Engineer: The target is a bacterial phosphotyrosine protein phosphatase I domain-containing protein: MTRPLRVVFVCAQNKLRSPTAEAVFRTMDGWEVTSAGTNRDAITPVSRDLLEWADVAVCMEKRHRDVLRQQFRGALPDERLVTLGIPDDYEFMDAALVALLERLVPWRLDGVTPRMDA

The starting nanobody, numbered sequentially along its chain, is: DVQLVESGGGLVQPGGSLRLSCVASGFNFALYLVGWVRQAPGKGLEWVSYITTVGRTYYADSVEGRFAISRDNAKNTLYLQMNRLKPEDTAVYYCAKEYPNPSDPDETIIEIAGQGTQVTVSS

Co-folded model of the target and the binder:
């Protein structure tokens, strides 16, 4: 009946921070998660289709959110663009990064609901 | 309004076990770190344990290996299984909602809203 919340985690290259967030929250009940990067050469580059699929984009830094806003206007409303403020200081699955994501992500997404598709 | 209702306390001999429950309402339970704090007679609050939204568990050194925290998000319920209880575990136990301080995300706010449940370990 109720569909999962679709969450896309976004950083620049989709190598370290956003894949870590995807891995941490892959088992979160009621969420469907993926990750992408804002750089053209990212492992999975952000696309309009991905942002239109998402209910919320969780950006590691303000500059990633600003790219989404500028390059994909209208794909996801501004109130569904969340910024964590996590700098590019961590390796993939770094314990400190995992702990920070577990504290910030669920709290930042409290009250966010799936979009009306139809 | 946040409500947290603790239960399962009682009087038990040293070495015994108790299972505490906490039923939550008034907030989206599944999206918060939740845990247990306790207050022994005449002392301040002591953090005991918390469990993350994805099920990772953390314990104070004084209880690690003896206590087990768990959550059931479908029932909005937090549990604490307490084994090999010692007299120093005697306290009022409160469940708590934990989240980052909005003004300093490196700090955690611990929110208590219930009356707690008394655990007394005495020979």
């Amino acid at each position: 009946m109720t569909r999962p919340l679709r969450v896309v985690f976004v950083c620049a290259q989709n190598k370290l921070r956003s894949p870590t967030a995807e891995a941490v929250f892959r088992t979160m009940d009621g969420w469907e998660v993926t990750s992408a990067g804002t750089n053209r050469d990212a492992i999975t580059p952000v696309s309009r289709d991905l942002l239109e699929w998402a209910d919320v984009a969780v950006c590691m830094e303000k500059r990633h959110r600003d790219v989404l806003r500028q390059q994909f206007r209208g794909a996801l409303p501004d109130e569904r663009l969340v910024t964590l403020g996590i700098p590019d200081d961590y390796e993939f699955m770094d314990a400190a990064l995992v702990a920070l994501l577990e504290r910030l992500v669920p709290w930042r997404l409290d009250g966010v609901t799936p979009r009306m598709d139809a | 309004d946040v409500q947290l209702v603790e239960s399962g306390g009682g009087l038990v001999q040293p070495g015994g076990s108790l299972r505490l429950s906490c039923v939550a309402s008034g907030f989206n339970f599944a999206l918060y770190l939740v845990g247990w704090v306790r207050q022994a007679p005449g002392k301040g609050l002591e953090w005991v344990s918390y469990i993350t939204t994805v099920g990772r568990t953390y314990y104070a050194d004084s209880v690690e290996g003896r206590f087990a925290i768990s959550r059931d998000n479908a029932k909005n319920t937090l549990y604490l299984q307490m084994n090999r209880l010692k007299p120093e575990d005697t306290a009022v136990y409160y469940c708590a909602k934990e989240y980052p301080n909005p003004s300093d995300p490196d700090e955690t706010i611990i929110e208590i809203a219930g009356q707690g449940t008394q655990v007394t370990v005495s020979s």

Analyst: Every structure and change in binding here is predicted by computation, not measured.

Engineer: The first step pairs R56M with P100L. Binder R56 forms a salt bridge with target E102, and P100 rests against target R103, L104 and W107. What happens?

Analyst: The variant scores far below the start, which remains the parent. It has no reliable pose, but losing both a charge pair and a rigid ring is probably costly.

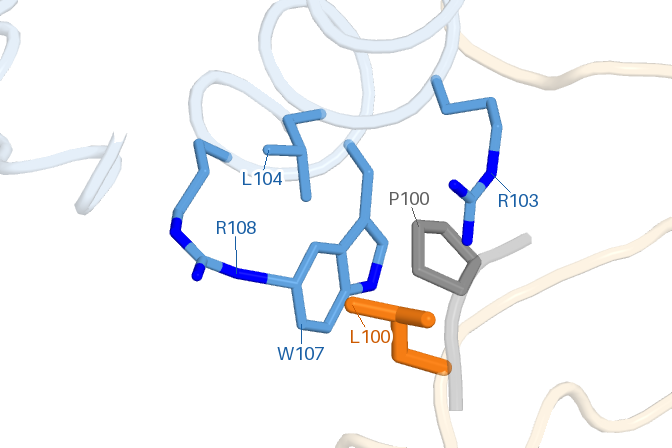
P100L laid onto the parent's pose near target R103, L104 and W107, with the old side chain gray, the new one orange and target residues blue. In every panel, a dashed line is a polar contact in that particular model; the text goes by what most predictions agree on, which may be fewer bonds.

Engineer: What about L31R with Y32F? L31 touches target P106 and D110, while Y32 meets target W107 and hydrogen-bonds to D110.

Analyst: The pair is predicted to be harmful, and its placement is uncertain. Phenylalanine lacks tyrosine's hydrogen-bonding hydroxyl, though either swap could be responsible.

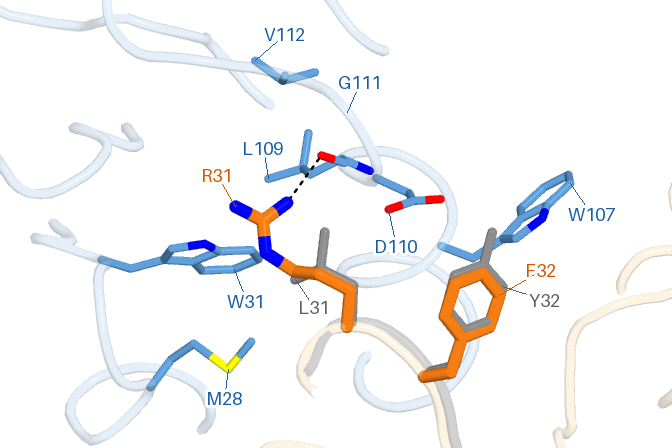
L31R and Y32F near target W31, W107 and D110.

Engineer: And L31I alone, at that contact with target P106 and D110?

Analyst: It is a poorer predicted binder, with no dependable pose. Isoleucine is similarly hydrophobic but branches closer to the backbone, so shape may matter here.

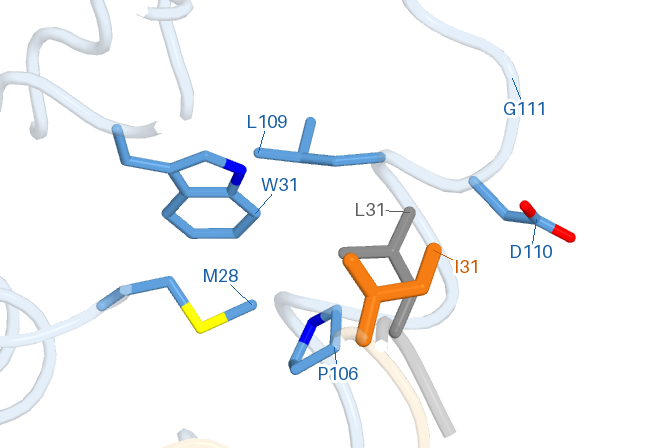
L31I beside target W31, P106 and D110.

Engineer: Next come P100Q and P102Q. Both prolines touch target W107, and P100 also reaches target R103 and L104.

Analyst: This comes out far behind in the prediction. The new contacts are unresolved; flexible, polar glutamines may replace the compact rings poorly.

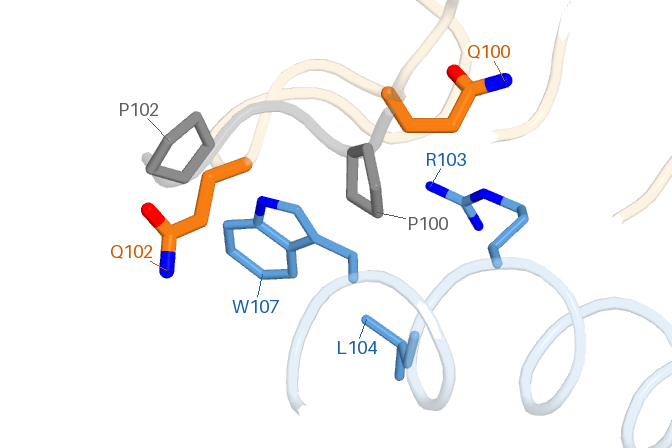
P100Q and P102Q laid onto the parent's pose by target R103, L104 and W107.

Engineer: Binder E107 makes no consistent target contact. How does E107W fare?

Analyst: The modelled interface improves greatly, and this becomes the parent. The tryptophan finds no steady partner either, and binder V54 loses touch with target E102, so the contacts don't explain the gain.

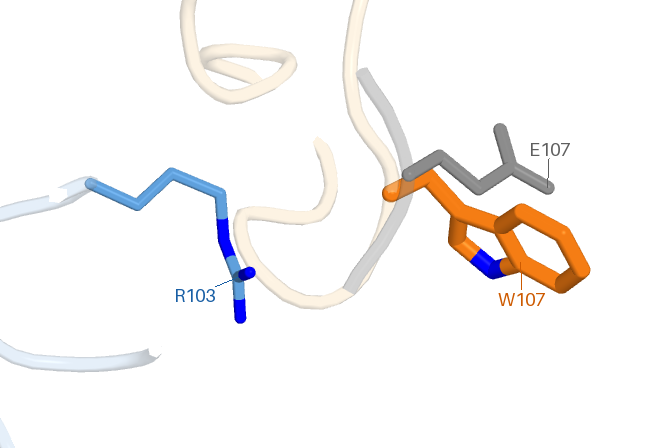
E107W near target R103.

Engineer: Suppose N28K and L31N come together. N28 grazes target D110, and L31 lies against target P106 and D110.

Analyst: They score far below the parent and cannot be placed reliably. Losing the hydrophobic side chain at binder position 31 may contribute, but the effects aren't separated.

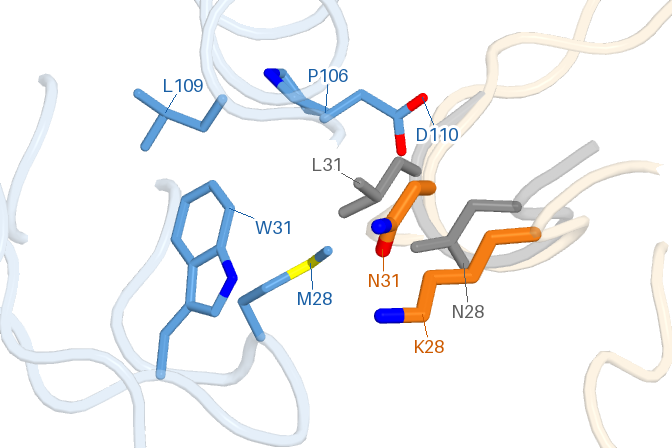
L31N and N28K near target W31, P106 and D110.

Engineer: Now L31R with D106L? The leucine meets target P106 and D110; binder D106 has no regular partner.

Analyst: That is a much poorer predicted binder. R31 touches target M28 instead, and L106 brushes target L100. Giving up the old leucine's packing is a plausible cause.

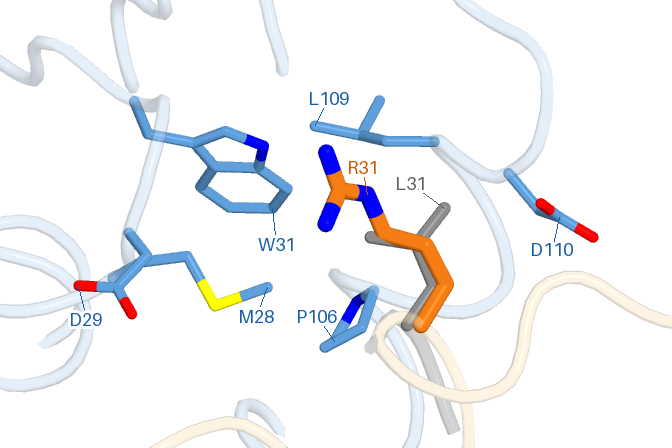
L31R with target M28, P106 and D110.

Engineer: What of T52K and P100W? T52 sits against target E102, and P100 against target R103, L104 and W107.

Analyst: The modelled interface deteriorates sharply, leaving no trustworthy pose. Both replacements are much larger, so crowding is possible.

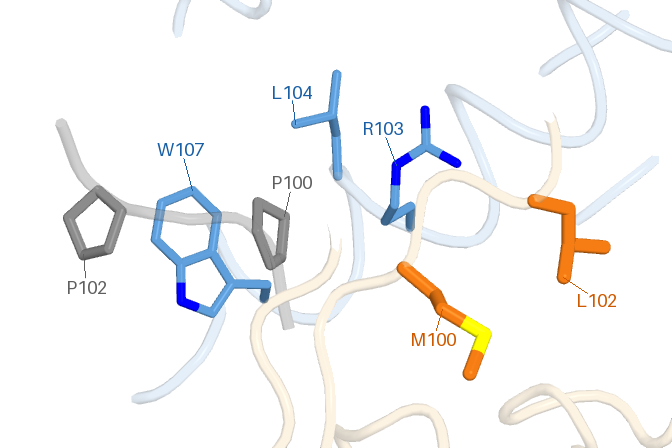
P100M and P102L, a separate variant, laid onto the parent's pose by target R103, L104 and W107.

Engineer: And what of P100M with P102L, the step just before that pair? Both prolines meet target W107, with P100 also on target R103 and L104.

Analyst: Like the T52K and P100W variant, it scores far below the parent, with uncertain placement. Hydrophobic character alone apparently cannot replace this proline pair.

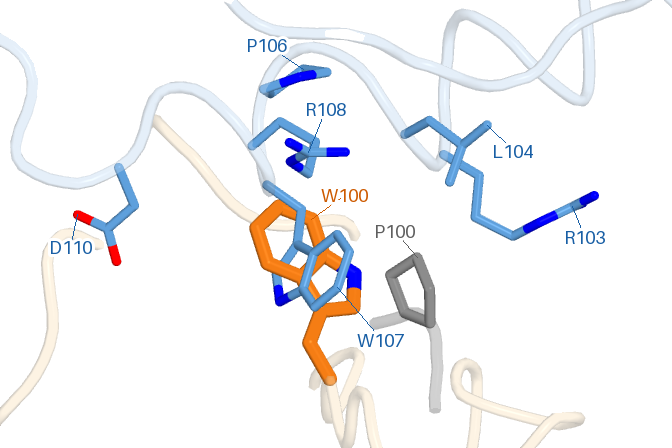
P100W laid onto the parent's pose by target R103, L104 and W107.

Engineer: How about L31Y with D106Y? L31 contacts target P106 and D110, while D106 holds nothing steadily.

Analyst: The pair comes out ahead in the prediction and is carried forward. Y31 hydrogen-bonds to target W31 and nestles against it, P106, L109 and D110. Y106 skims target R103. Binder N28 gains a hydrogen bond to target D110, and binder P105 a backbone one to target R103. Y31's broad reach is a likely contributor, though neither swap is isolated.

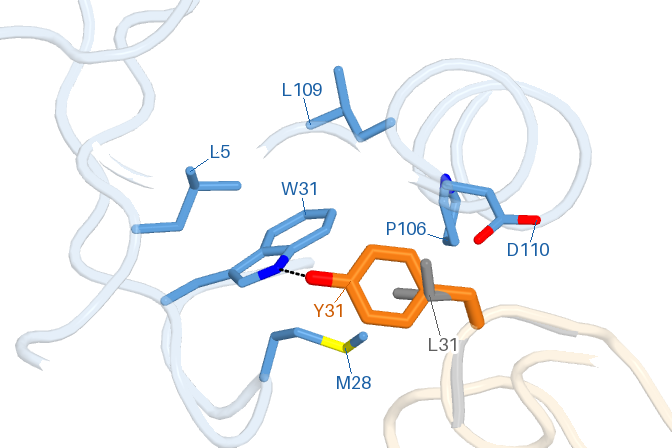
L31Y among target W31, P106, L109 and D110.

Engineer: Binder T53 touches target M28 and P106. What does T53I do?

Analyst: It is predicted to be very harmful. Isoleucine keeps both neighbours and adds target F25 and W31, so the contacts alone don't explain it. The site may need threonine's smaller size or its hydroxyl.

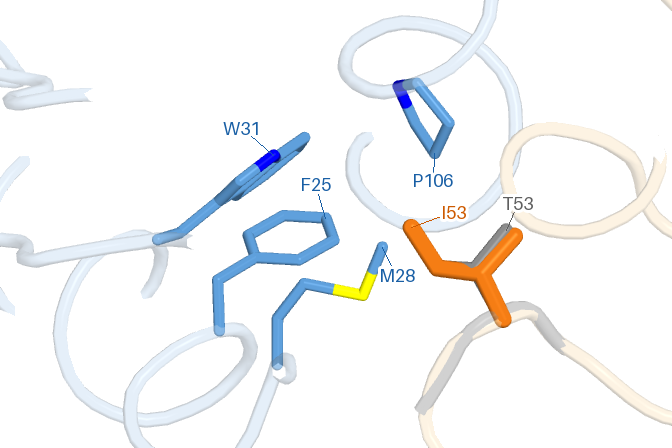
T53I among target F25, M28, W31 and P106.

Engineer: And N28R with Y99M? N28 hydrogen-bonds to target D110, and Y99 lightly touches target W107.

Analyst: The variant scores below the parent. R28 only grazes target D110, G111 and V112. M99 still brushes target W107, but binder P102 loses its contact there. The missing hydrogen bond and packing may both count.

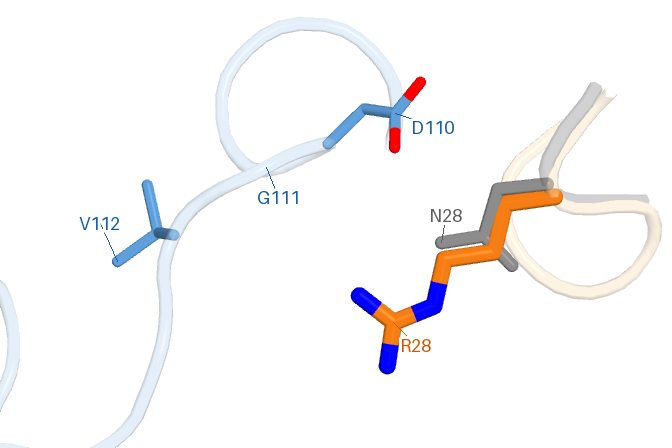
N28R beside target D110, G111 and V112.

Engineer: What about P102D alone, where the proline leans on target W107?

Analyst: It is predicted to be harmless, scoring about level, and the parent stays. Aspartate keeps that contact, and binder Y31 adds target M28. The ring at this position seems dispensable.

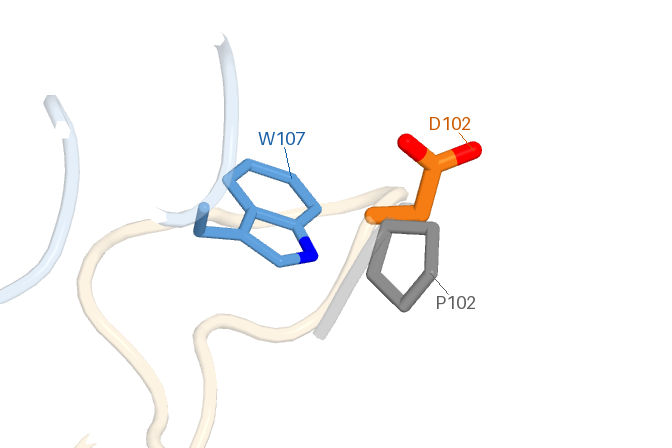
P102D beside target W107.

Engineer: This step combines T52N and P102V, whose original residues touch target E102 and W107, respectively.

Analyst: It falls far behind in the prediction, with no clear pose. Since binder position 102 accepts aspartate, suspicion falls on T52N, but valine could behave differently.

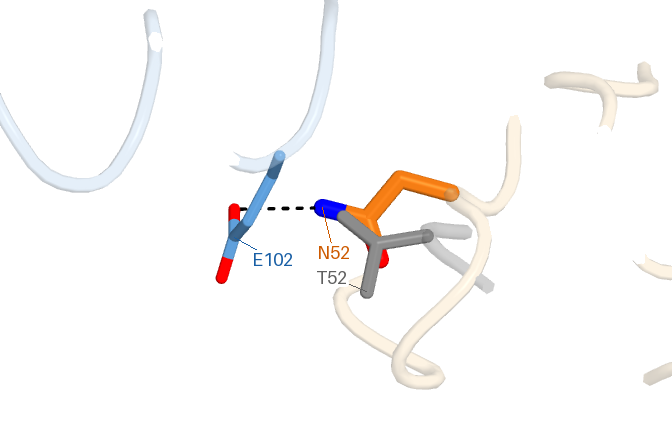
T52N beside target E102.

Engineer: And P100S by itself, at the contact with target R103, L104 and W107?

Analyst: The modelled interface deteriorates greatly. Serine retains only target L104, and binder P105 loses its backbone bond to target R103. Binder Y31 gains contact with target M28 and a backbone bond to target W107, and binder Y50 bonds to target R103, yet these don't compensate. Proline's shape and stiffness probably matter, consistent with every replacement here.

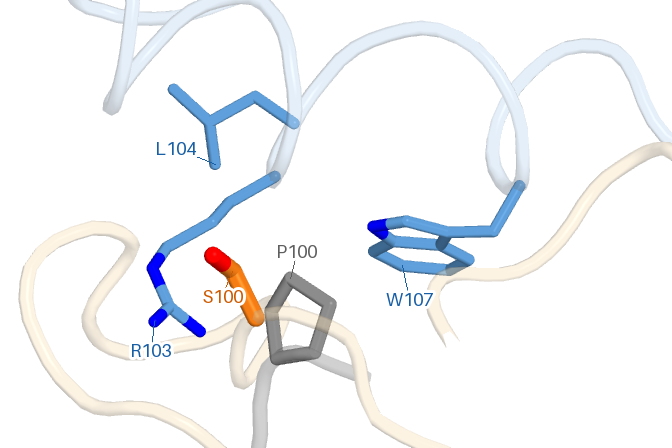
P100S near target R103, L104 and W107.

Engineer: What follows from P105Q with W107E, restoring the starting glutamate? P105's backbone bonds to target R103, which binder W107 only brushes.

Analyst: This is a better predicted binder and becomes the parent. Q105 keeps that bond, adds one to the backbone of target L84 and lies against target L104. E107 just grazes target R103. Glutamine's polar reach may explain the gain, though the swaps aren't separated.

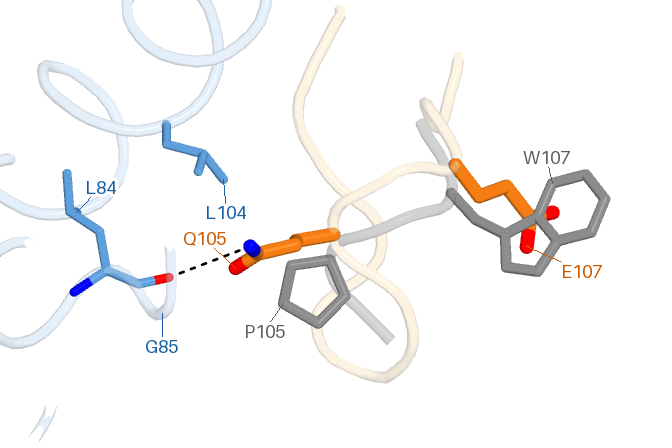
P105Q and W107E with target L84, G85 and L104.

Engineer: How do N28P and T53Q fare? N28 hydrogen-bonds to target D110; T53 meets target M28 and P106.

Analyst: They score far below the parent. P28 touches target D110 without the bond. Q53 keeps its neighbours and bonds to the backbone of target E102. The lost asparagine bond or the extra bulk at binder position 53 may outweigh that.

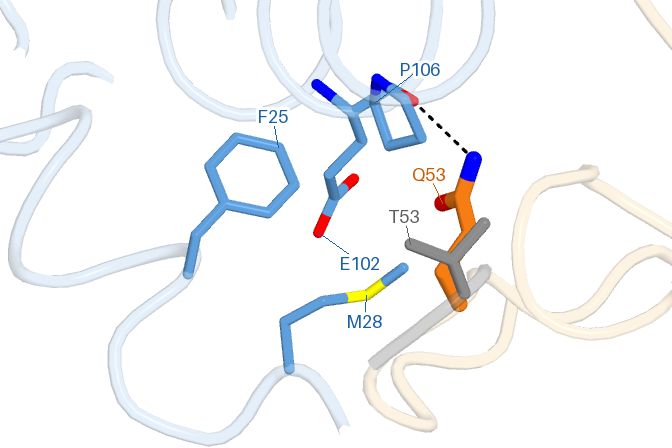
T53Q among target F25, M28, E102 and P106.

Engineer: Which design is best overall?

Analyst: The one carrying L31Y, P105Q and D106Y, a far better predicted binder than the start, with a confidently modelled interface: DVQLVESGGGLVQPGGSLRLSCVASGFNFAYYLVGWVRQAPGKGLEWVSYITTVGRTYYADSVEGRFAISRDNAKNTLYLQMNRLKPEDTAVYYCAKEYPNPSDQYETIIEIAGQGTQVTVSS

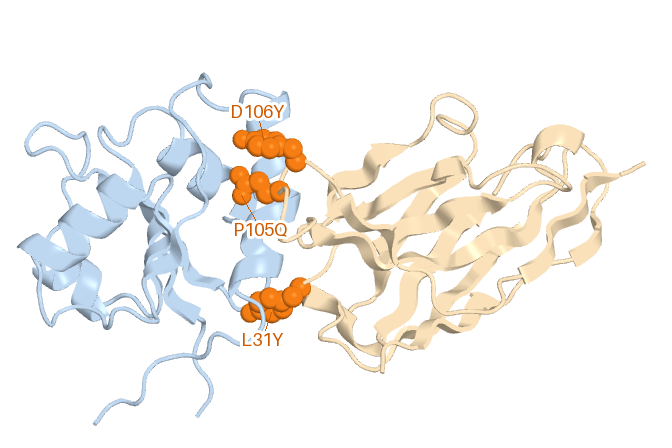
The final complex, with the target pale blue, the binder pale orange and side chains differing from the start as orange spheres.

Engineer: What does this target want from a binder?

Analyst: The predictions favor proline at binder position 100, against the target's helical R103, L104 and W107, and a small threonine at 53, against target M28 and P106. Single swaps support both. From paired swaps, they favor tyrosine at binder 31, spanning target W31 and D110, and glutamine at 105, reaching the backbone of target L84.

The preferred model also keeps hydrogen-bond donors N28 and Y32 on target D110, T52 and the positive R56 on target E102, and aromatic Y106 on target L100. Binder position 102 tolerates aspartate. The predictions argue against replacing P100, enlarging T53 or putting isoleucine at 31, and against assuming that extra contacts mean a better design.